The starting design is an antibody Fv against a CENP-V/GFA domain-containing protein from Gammaproteobacteria.

Starting design: VH: QVQLVQSGAEVKKPGASVKVSCKASGYTSGSRQLSWVRQAPGQGIEWMGWINLSYGITNYAQKVQGRVTMTTDRSTSTAYMDLRSLRSDDTAVYYCARRDDFSPKSTESTGFMGVWGQGTTVTVSS VL: DVVMTQSPLSLPVTLGQPASISCRSSQSLEQEFGPAQLNWFQQRPGQSPRRLIYKVSNRASGVPDRFSGSGSGTDFTLKISRVEAEDVGFYYCMQLYRTPYTFGGGTKVEIK

Target: MNERYQGSCHCGNVSFEIIADLNSVFICNCSFCIRRSATLVKTTKENFTLNSDENNLKSYGNNGVSRHYFCPDCGIHCFTKITKEGSESVVSNVGCLEGANVLELKPSLFDGANKL

Predicted structure:
């Protein structure tokens, strides 16, 4: 069931909103994701809205594949833009979502180590 | 029923300080930005900065940087804006404003500055 | 800083007729992760500002459908399809693209 969630980094300088189904959360075992241990949720780009200064973000990644966005002040990963076959989606850090109770979720495993 | 109730009018002399309070009622708990703006007589509206109500992190407009301190007291649901070294051109109505409350049944995005206080008139005269 | 310029500064209107207010920004407000962050506020005489429109074209809750917003890039418009007496007051656009967040200079709507 899609619901609206507010999200932010720890310090609040990055804020956003998503419409997401938290039954679809996952973890990824690729080399990047294993180092940060995040529970993630994927949405369409239309279901993600940044509510803070877009120019005040730190990023890392490959613009043609995935680009991870962080708060430059507190370092928290907030979301990742995914580009695949001409389509864009956003993967958000569920730990940033207010009211999500991330530790009680049952994420599926995305085998990014072998599929990316 | 979200309401922001601000402290009463103040008359100050140049060089003094003023501290305006903004008390919230009807809000659920959570991390929310609260902005302070001001409107000088017969003038438009100027954004002064915001504070993160959960962690106290602030972002001040350059024009007031160094003279303003924004704080919060979560136990009383009250935010404060302290403006020091007052000048006559600080005479204005000061407003607090914050995002709408989160509603789990709404697909509408919460909007910036959807809830406003009633305003606090600060007069700085020699 | 992003400068927001409104026109007209004064807009006398006849009851029941349309009104249109322009807002121009000194730089594009388009962004990658959502709609342009351009809001419209109404301030009736003696009252606090009230948000009418957020993200260019979305009416805030409780705002009558005679209010509409449009635009892109640097040019934005607020329209009132049929002005009512209660619409008298000041109207401000505001950008949330880049801090410091800035307002237009305002447009006074009055009944002639």
């Amino acid at each position: 069931m899609n619901e609206r969630y507010q999200g932010s980094c720890h310090c609040g300088n990055v804020s956003f909103e998503i419409i997401a189904d938290l039954n679809s959360v996952f973890i990824c075992n690729c080399s990047f994701c294993i180092r940060r241990s995040a529970t993630l949720v994927k949405t369409t780009k239309e279901n993600f809205t940044l509510n803070s200064d877009e120019n005040n973000l730190k990023s890392y990644g490959n613009n043609g594949v995935s680009r991870h966005y962080f708060c430059p002040d507190c370092g928290i990963h907030c979301f990742t833009k995914i580009t695949k076959e001409g389509s864009e989606s956003v993967v958000s850090n569920v730990g940033c979502l207010e009211g999500a109770n991330v530790l009680e979720l049952k994420p599926s495993l995305f085998d990014g180590a072998n599929k990316l | 029923q979200v309401q922001l109730v601000q402290s009463g009018a103040e008359v100050k002399k140049p060089g003094a300080s003023v501290k305006v309070s903004c008390k919230a009622s009807g809000y659920t708990s959570g991390s929310r930005q609260l902005s302070w703006v001001r409107q000088a007589p017969g003038q438009g509206i100027e954004w002064m900065g915001w504070i993160n109500l959960s962690y106290g992190i602030t972002n001040y407009a350059q024009k007031v940087q160094g003279r303003v301190t924004m704080t919060t007291d979560r136990s009383t649901s009250t935010a404060y804006m302290d403006l020091r070294s007052l000048r006559s051109d600080d005479t204005a109505v000061y407003y607090c404003a914050r995002r709408d409350d989160f509603s789990p049944k709404s697909t509408e995005s919460t909007g910036f500055m959807g809830v406003w206080g009633q305003g606090t008139t600060v007069t700085v005269s020699s | 800083d992003v400068v927001m310029t409104q026109s007209p500064l004064s807009l006398p209107v006849t009851l029941g007729q349309p009104a249109s207010i322009s807002c121009r920004s000194s730089q594009s407000l388009e962004q990658e992760f959502g709609p342009a962050q351009l809001n419209w506020f109404q301030q009736r005489p003696g009252q606090s500002p009230r948000r009418l429109i957020y993200k260019v074209s979305n009416r805030a809750s409780g705002v009558p459908d005679r209010f509409s917003g449009s635009g892109s890039g640097t040019d934005f418009t607020l329209k009132i399809s049929r002005v009512e007496a209660e619409d008298v007051g000041f109207y401000y656009c505001m950008q949330l693209y880049r801090t410091p967040y800035t307002f237009g200079g305002g447009t006074k709507v009055e009944i002639k």

Binder residues carry H: or L: and are numbered sequentially along each chain; unprefixed residues are the target's. All structures and outcomes here come from computation, not measurement.

CDR-H2 rests on the H10–N13 loop, while CDR-H3 lies across R4, Q6 and E17. CDR-L1 reaches from L50 and E54 to K81, with L:F33 settled among F48, Y69 and F79.

## Trial 1

The changes are H:R32K, H:S103V and L:F33Y. H:R32 has no stable contact, H:S103 grazes R4, and L:F33 fills its aromatic site. Predicted affinity roughly equals that of the starting design, which stays.

H:K32 hydrogen-bonds to the C9 backbone. L:Y33 keeps F48, F79 and the L50 backbone bond, trading E54, Y69 and K81 for K45 and V90. Gains and losses may cancel.

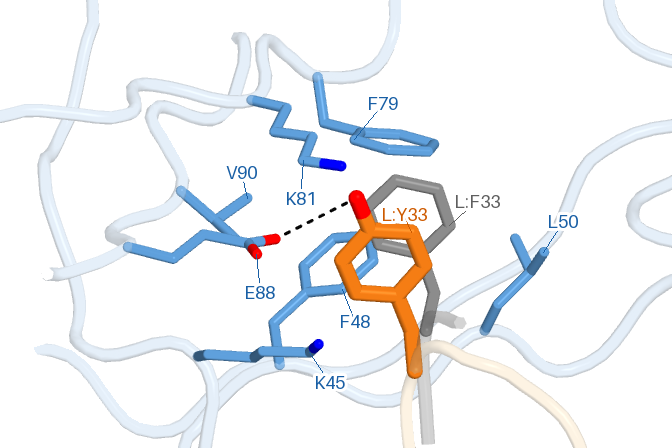
L:F33Y near F48, F79 and V90, with the old side chain gray, the new one orange and target residues blue. Here and below, any dashes link polar atoms that lie close in one sampled model; a bond that most other predictions lack is treated as absent in the text.

## Trial 2

L:R98Q replaces a CDR-L3 arginine that brushes D53 and N55. It should make binding tighter, and becomes the running best.

Glutamine is just as peripheral, so local contacts do not explain the gain. Elsewhere, H:Q33 and H:N52 engage N13, while L:Q37 releases L50.

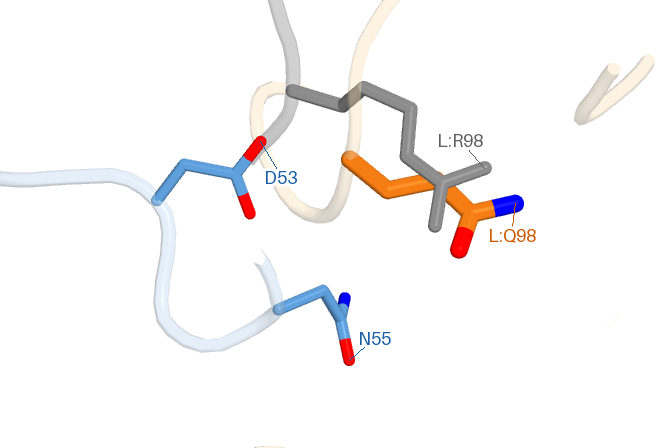
L:R98Q beside D53 and N55.

## Trial 3

This trial combines H:F102E, L:Q98N and L:T99Y. H:F102 covers R4–Q6 and E17, L:Q98 skims D53 and N55, and L:T99 has a backbone bond to D53. Relative to the running best, the predicted interaction is far weaker.

No reliable pose emerges. Replacing a packing ring with an acid near E17 is a plausible cause, though not an isolated one.

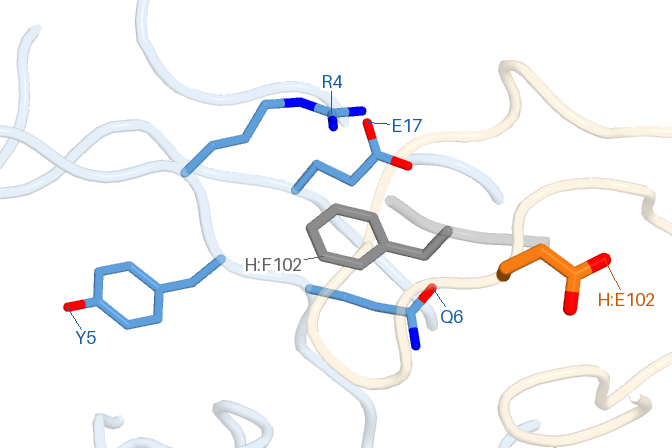
H:F102E laid onto the earlier pose, with R4, Y5, Q6 and E17.

## Trial 4

H:S103T adds a methyl group to a CDR-H3 residue with a backbone bond to R4. Predicted affinity trails the running best by a wide margin.

The binder cannot be placed with confidence. Branching might disturb the loop, but valine, also branched, was tolerated in trial 1, so the cause is unclear.

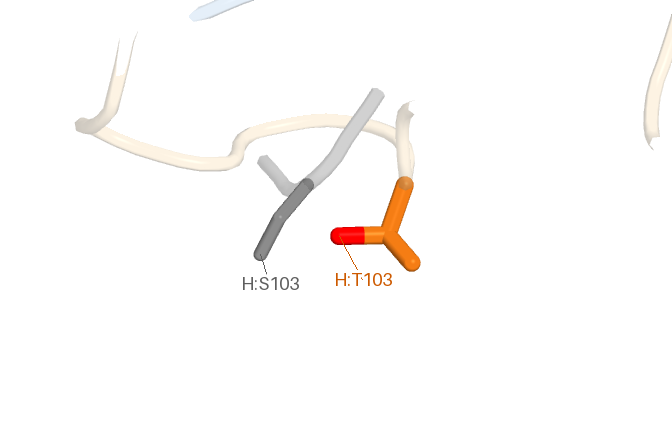
H:S103T laid onto the earlier pose, with no target residue close enough to draw.

## Trial 5

H:Y55F and H:I57V alter CDR-H2 residues that lie against C11, and against H10 and D73 respectively. H:S103E alters the R4 contact. Together they should make binding much weaker.

The pose is uncertain. Trimming CDR-H2 may loosen its fit, or the new acid may suit CDR-H3 poorly.

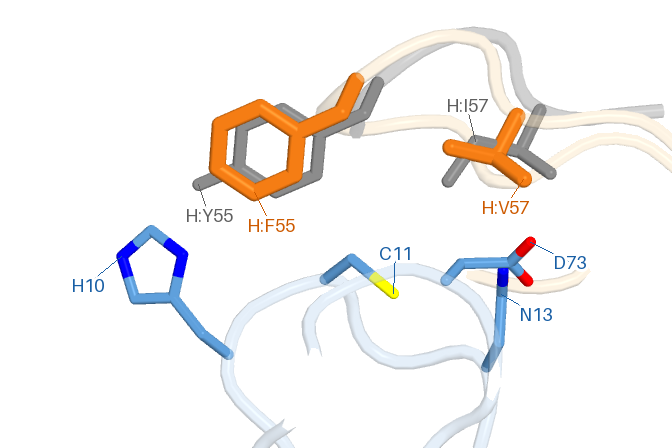
H:I57V and H:Y55F near H10, C11, N13 and D73.

## Trial 6

The changes are H:Q33D, H:N52Q and L:E32D. H:Q33 and H:N52 hydrogen-bond to N13, H:N52 also binds the C11 backbone, and L:E32 forms a salt bridge with K81. The modelled interaction becomes far weaker.

No dependable structure results. Each change alters side-chain length, which could put these polar contacts out of register.

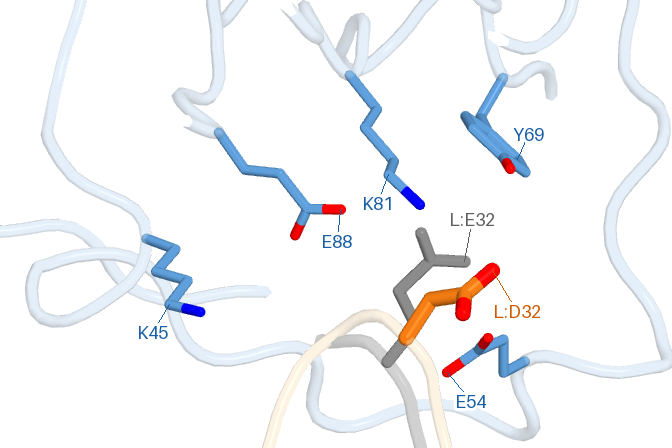
L:E32D among K45, E54, K81 and E88.

## Trial 7

H:F102Q replaces the ring over R4–Q6, and H:T110I removes a hydroxyl bonded to E17. Predicted affinity falls far below the running best.

The placement is unresolved. Lost aromatic packing and a nonpolar group beside E17 could both contribute.

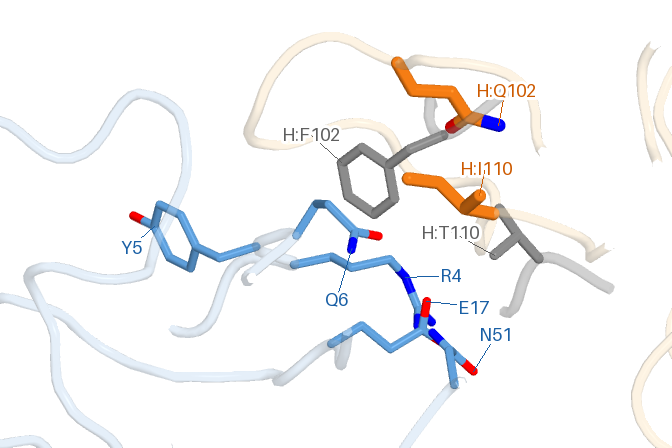
H:T110I and H:F102Q near R4, Q6 and E17.

## Trial 8

This trial tests H:S54P, H:S103A and L:E32R. H:S54 grazes C11, H:S103 bonds to R4, and L:E32 pairs with K81 despite nearby E54 and E88. Binding is expected to be much weaker.

No trustworthy pose forms. Arginine might repel K81, and proline could distort CDR-H2.

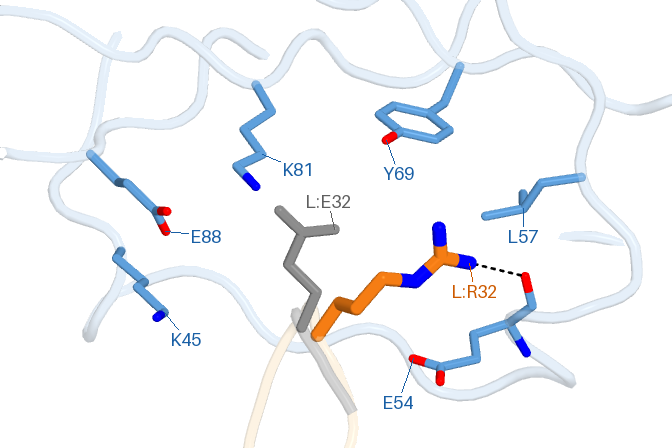
L:E32R among K45, E54, K81 and E88.

## Trial 9

The changes are H:T107K, L:Q31R and L:Y97H. H:T107 has no lasting contact, L:Q31 leans on E54, and L:Y97 engages N55. The predicted interaction is stronger, and all three changes carry forward.

L:R31 keeps E54 and hydrogen-bonds to the L50 and S52 backbones, while H:K107 gains a backbone bond to R4. L:H97 only skims D53 and E54. L:Q37 binds L50 and N51, though H:Q33 and H:N52 lose hydrogen bonds to N13. Arginine's long reach probably suits this acidic loop, but its contribution is not isolated.

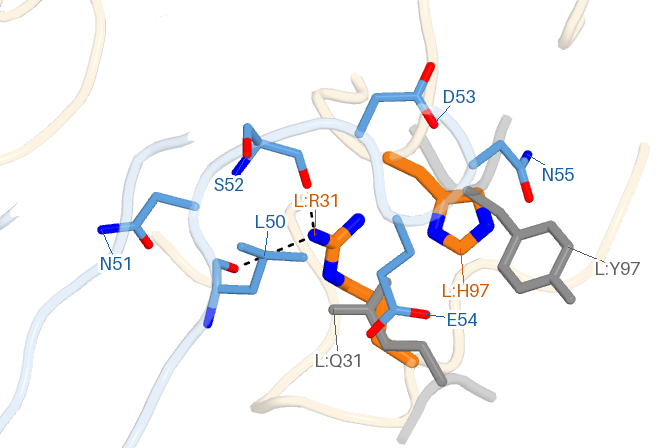
L:Q31R and L:Y97H along L50–N55.

## Trial 10

H:G30R enlarges a CDR-H1 residue at the fringe of E98. Predicted affinity about equals that of the running best, which stays.

The arginine finds no stable partner, suggesting that merely being near an acid is not enough.

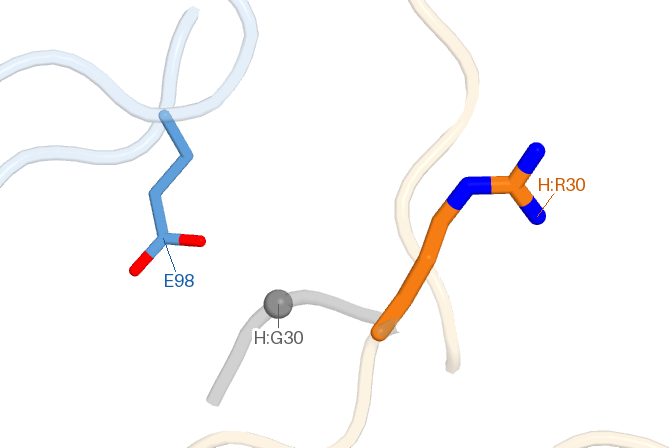
H:G30R near E98.

## Trial 11

H:N52V, H:Y55V and H:K107N replace residues that hydrogen-bond to the C11 backbone, H10 and R4, respectively. They should make binding weaker.

H:N107 preserves the backbone bond to R4. Both valines touch C11 but cannot form side-chain hydrogen bonds, the likelier source of the loss.

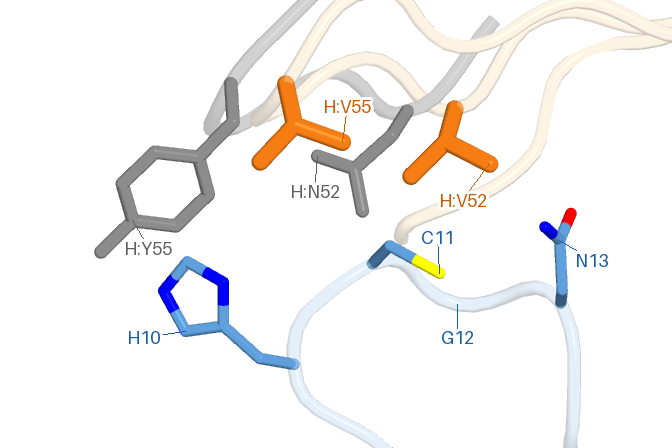
H:N52V and H:Y55V against H10–N13.

## Trial 12

H:N59L alters a marginal N13 contact, and L:F33W enlarges the ring among F48, Y69 and F79. The predicted interaction is neither stronger nor weaker, so neither is kept.

H:L59 makes no regular contact. L:W33 retains the packing and backbone bonds and also leans on K45 and E54. The site seems to accept larger rings without rewarding them.

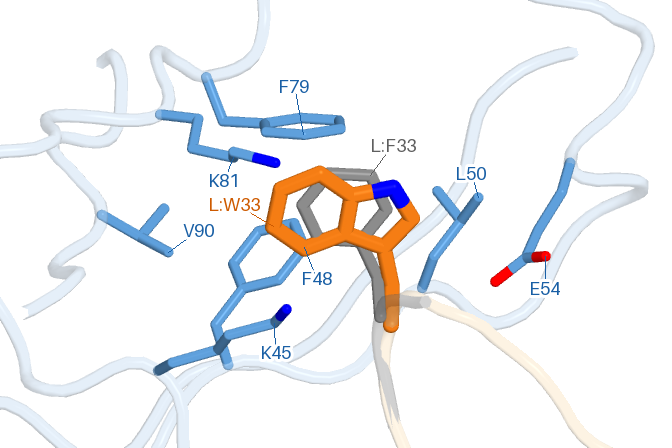
L:F33W near K45, F48, F79 and K81.

## Trial 13

H:I57R replaces an isoleucine resting on C11, and H:S103T alters a residue now without stable contacts. Predicted affinity exceeds that of the running best, and both are kept.

H:R57 still lies against C11 and adds a salt bridge to D73, the likely benefit. H:R32 also pairs with E98. H:T103 stays off the target, and its contrast with trial 4 suggests that its effect depends on the surrounding sequence.

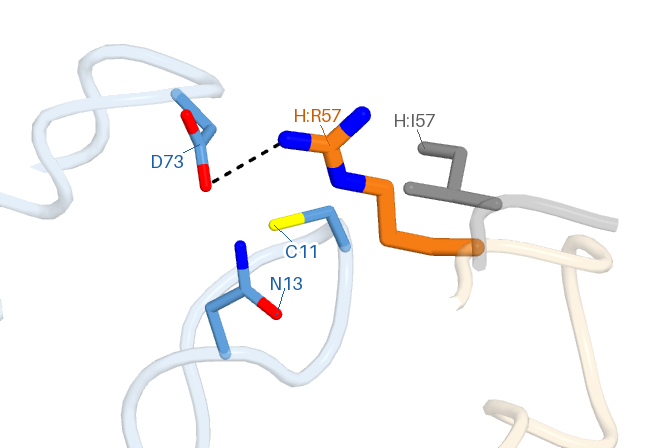
H:I57R with C11, N13 and D73.

## Trial 14

The changes are H:R32D, H:R57I and H:E108P. H:R32 binds S8 and E98, H:R57 engages C11 and D73, and H:E108 grazes R4. Binding should be weaker, so the running best stays.

Both arginine salt bridges disappear, and H:F102 leaves Q6. H:P108 packing against R4 and a new H:R99 bridge to E98 apparently do not compensate.

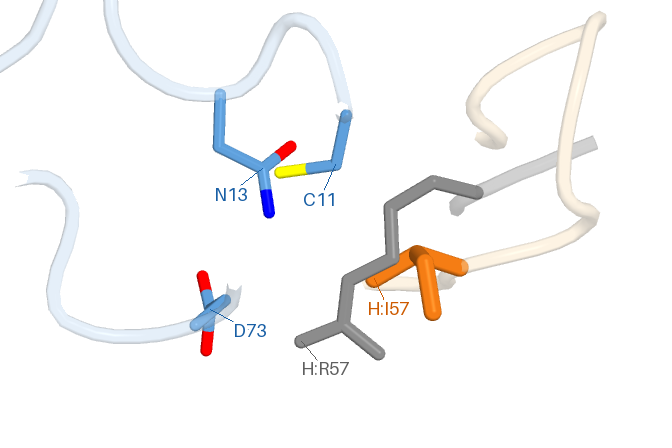
H:R57I with C11, N13 and D73.

## What the target wants

The best design comes from trial 13 and is predicted to bind far more strongly than the start. It carries H:I57R, H:S103T, H:T107K, L:Q31R, L:Y97H and L:R98Q.

Final design: VH: QVQLVQSGAEVKKPGASVKVSCKASGYTSGSRQLSWVRQAPGQGIEWMGWINLSYGRTNYAQKVQGRVTMTTDRSTSTAYMDLRSLRSDDTAVYYCARRDDFTPKSKESTGFMGVWGQGTTVTVSS VL: DVVMTQSPLSLPVTLGQPASISCRSSQSLEREFGPAQLNWFQQRPGQSPRRLIYKVSNRASGVPDRFSGSGSGTDFTLKISRVEAEDVGFYYCMQLHQTPYTFGGGTKVEIK

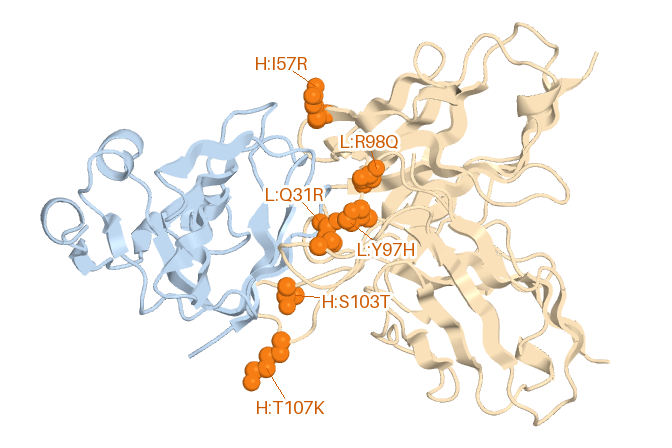
The final complex, with the target pale blue, the binder pale orange and changed side chains as orange spheres.

The predictions favor an aromatic at L:33 against F48, Y69 and F79, where phenylalanine suffices, and glutamate at L:32 for K81. They favor arginines that reach a partner: L:R31 along L50–E54, H:R57 at D73 and H:R32 at E98. L:Q98 is preferred to arginine. The H10–N13 loop appears to want hydrogen-bonding side chains at H:N52 and H:Y55, and the Q6 strand the ring of H:F102.

They disfavor polar replacements for H:F102, shortening or charge reversal at L:E32, and trimming CDR-H2, while H:103 needs caution in each new background. Most of these preferences are inferred from combined changes and remain tentative for any single position.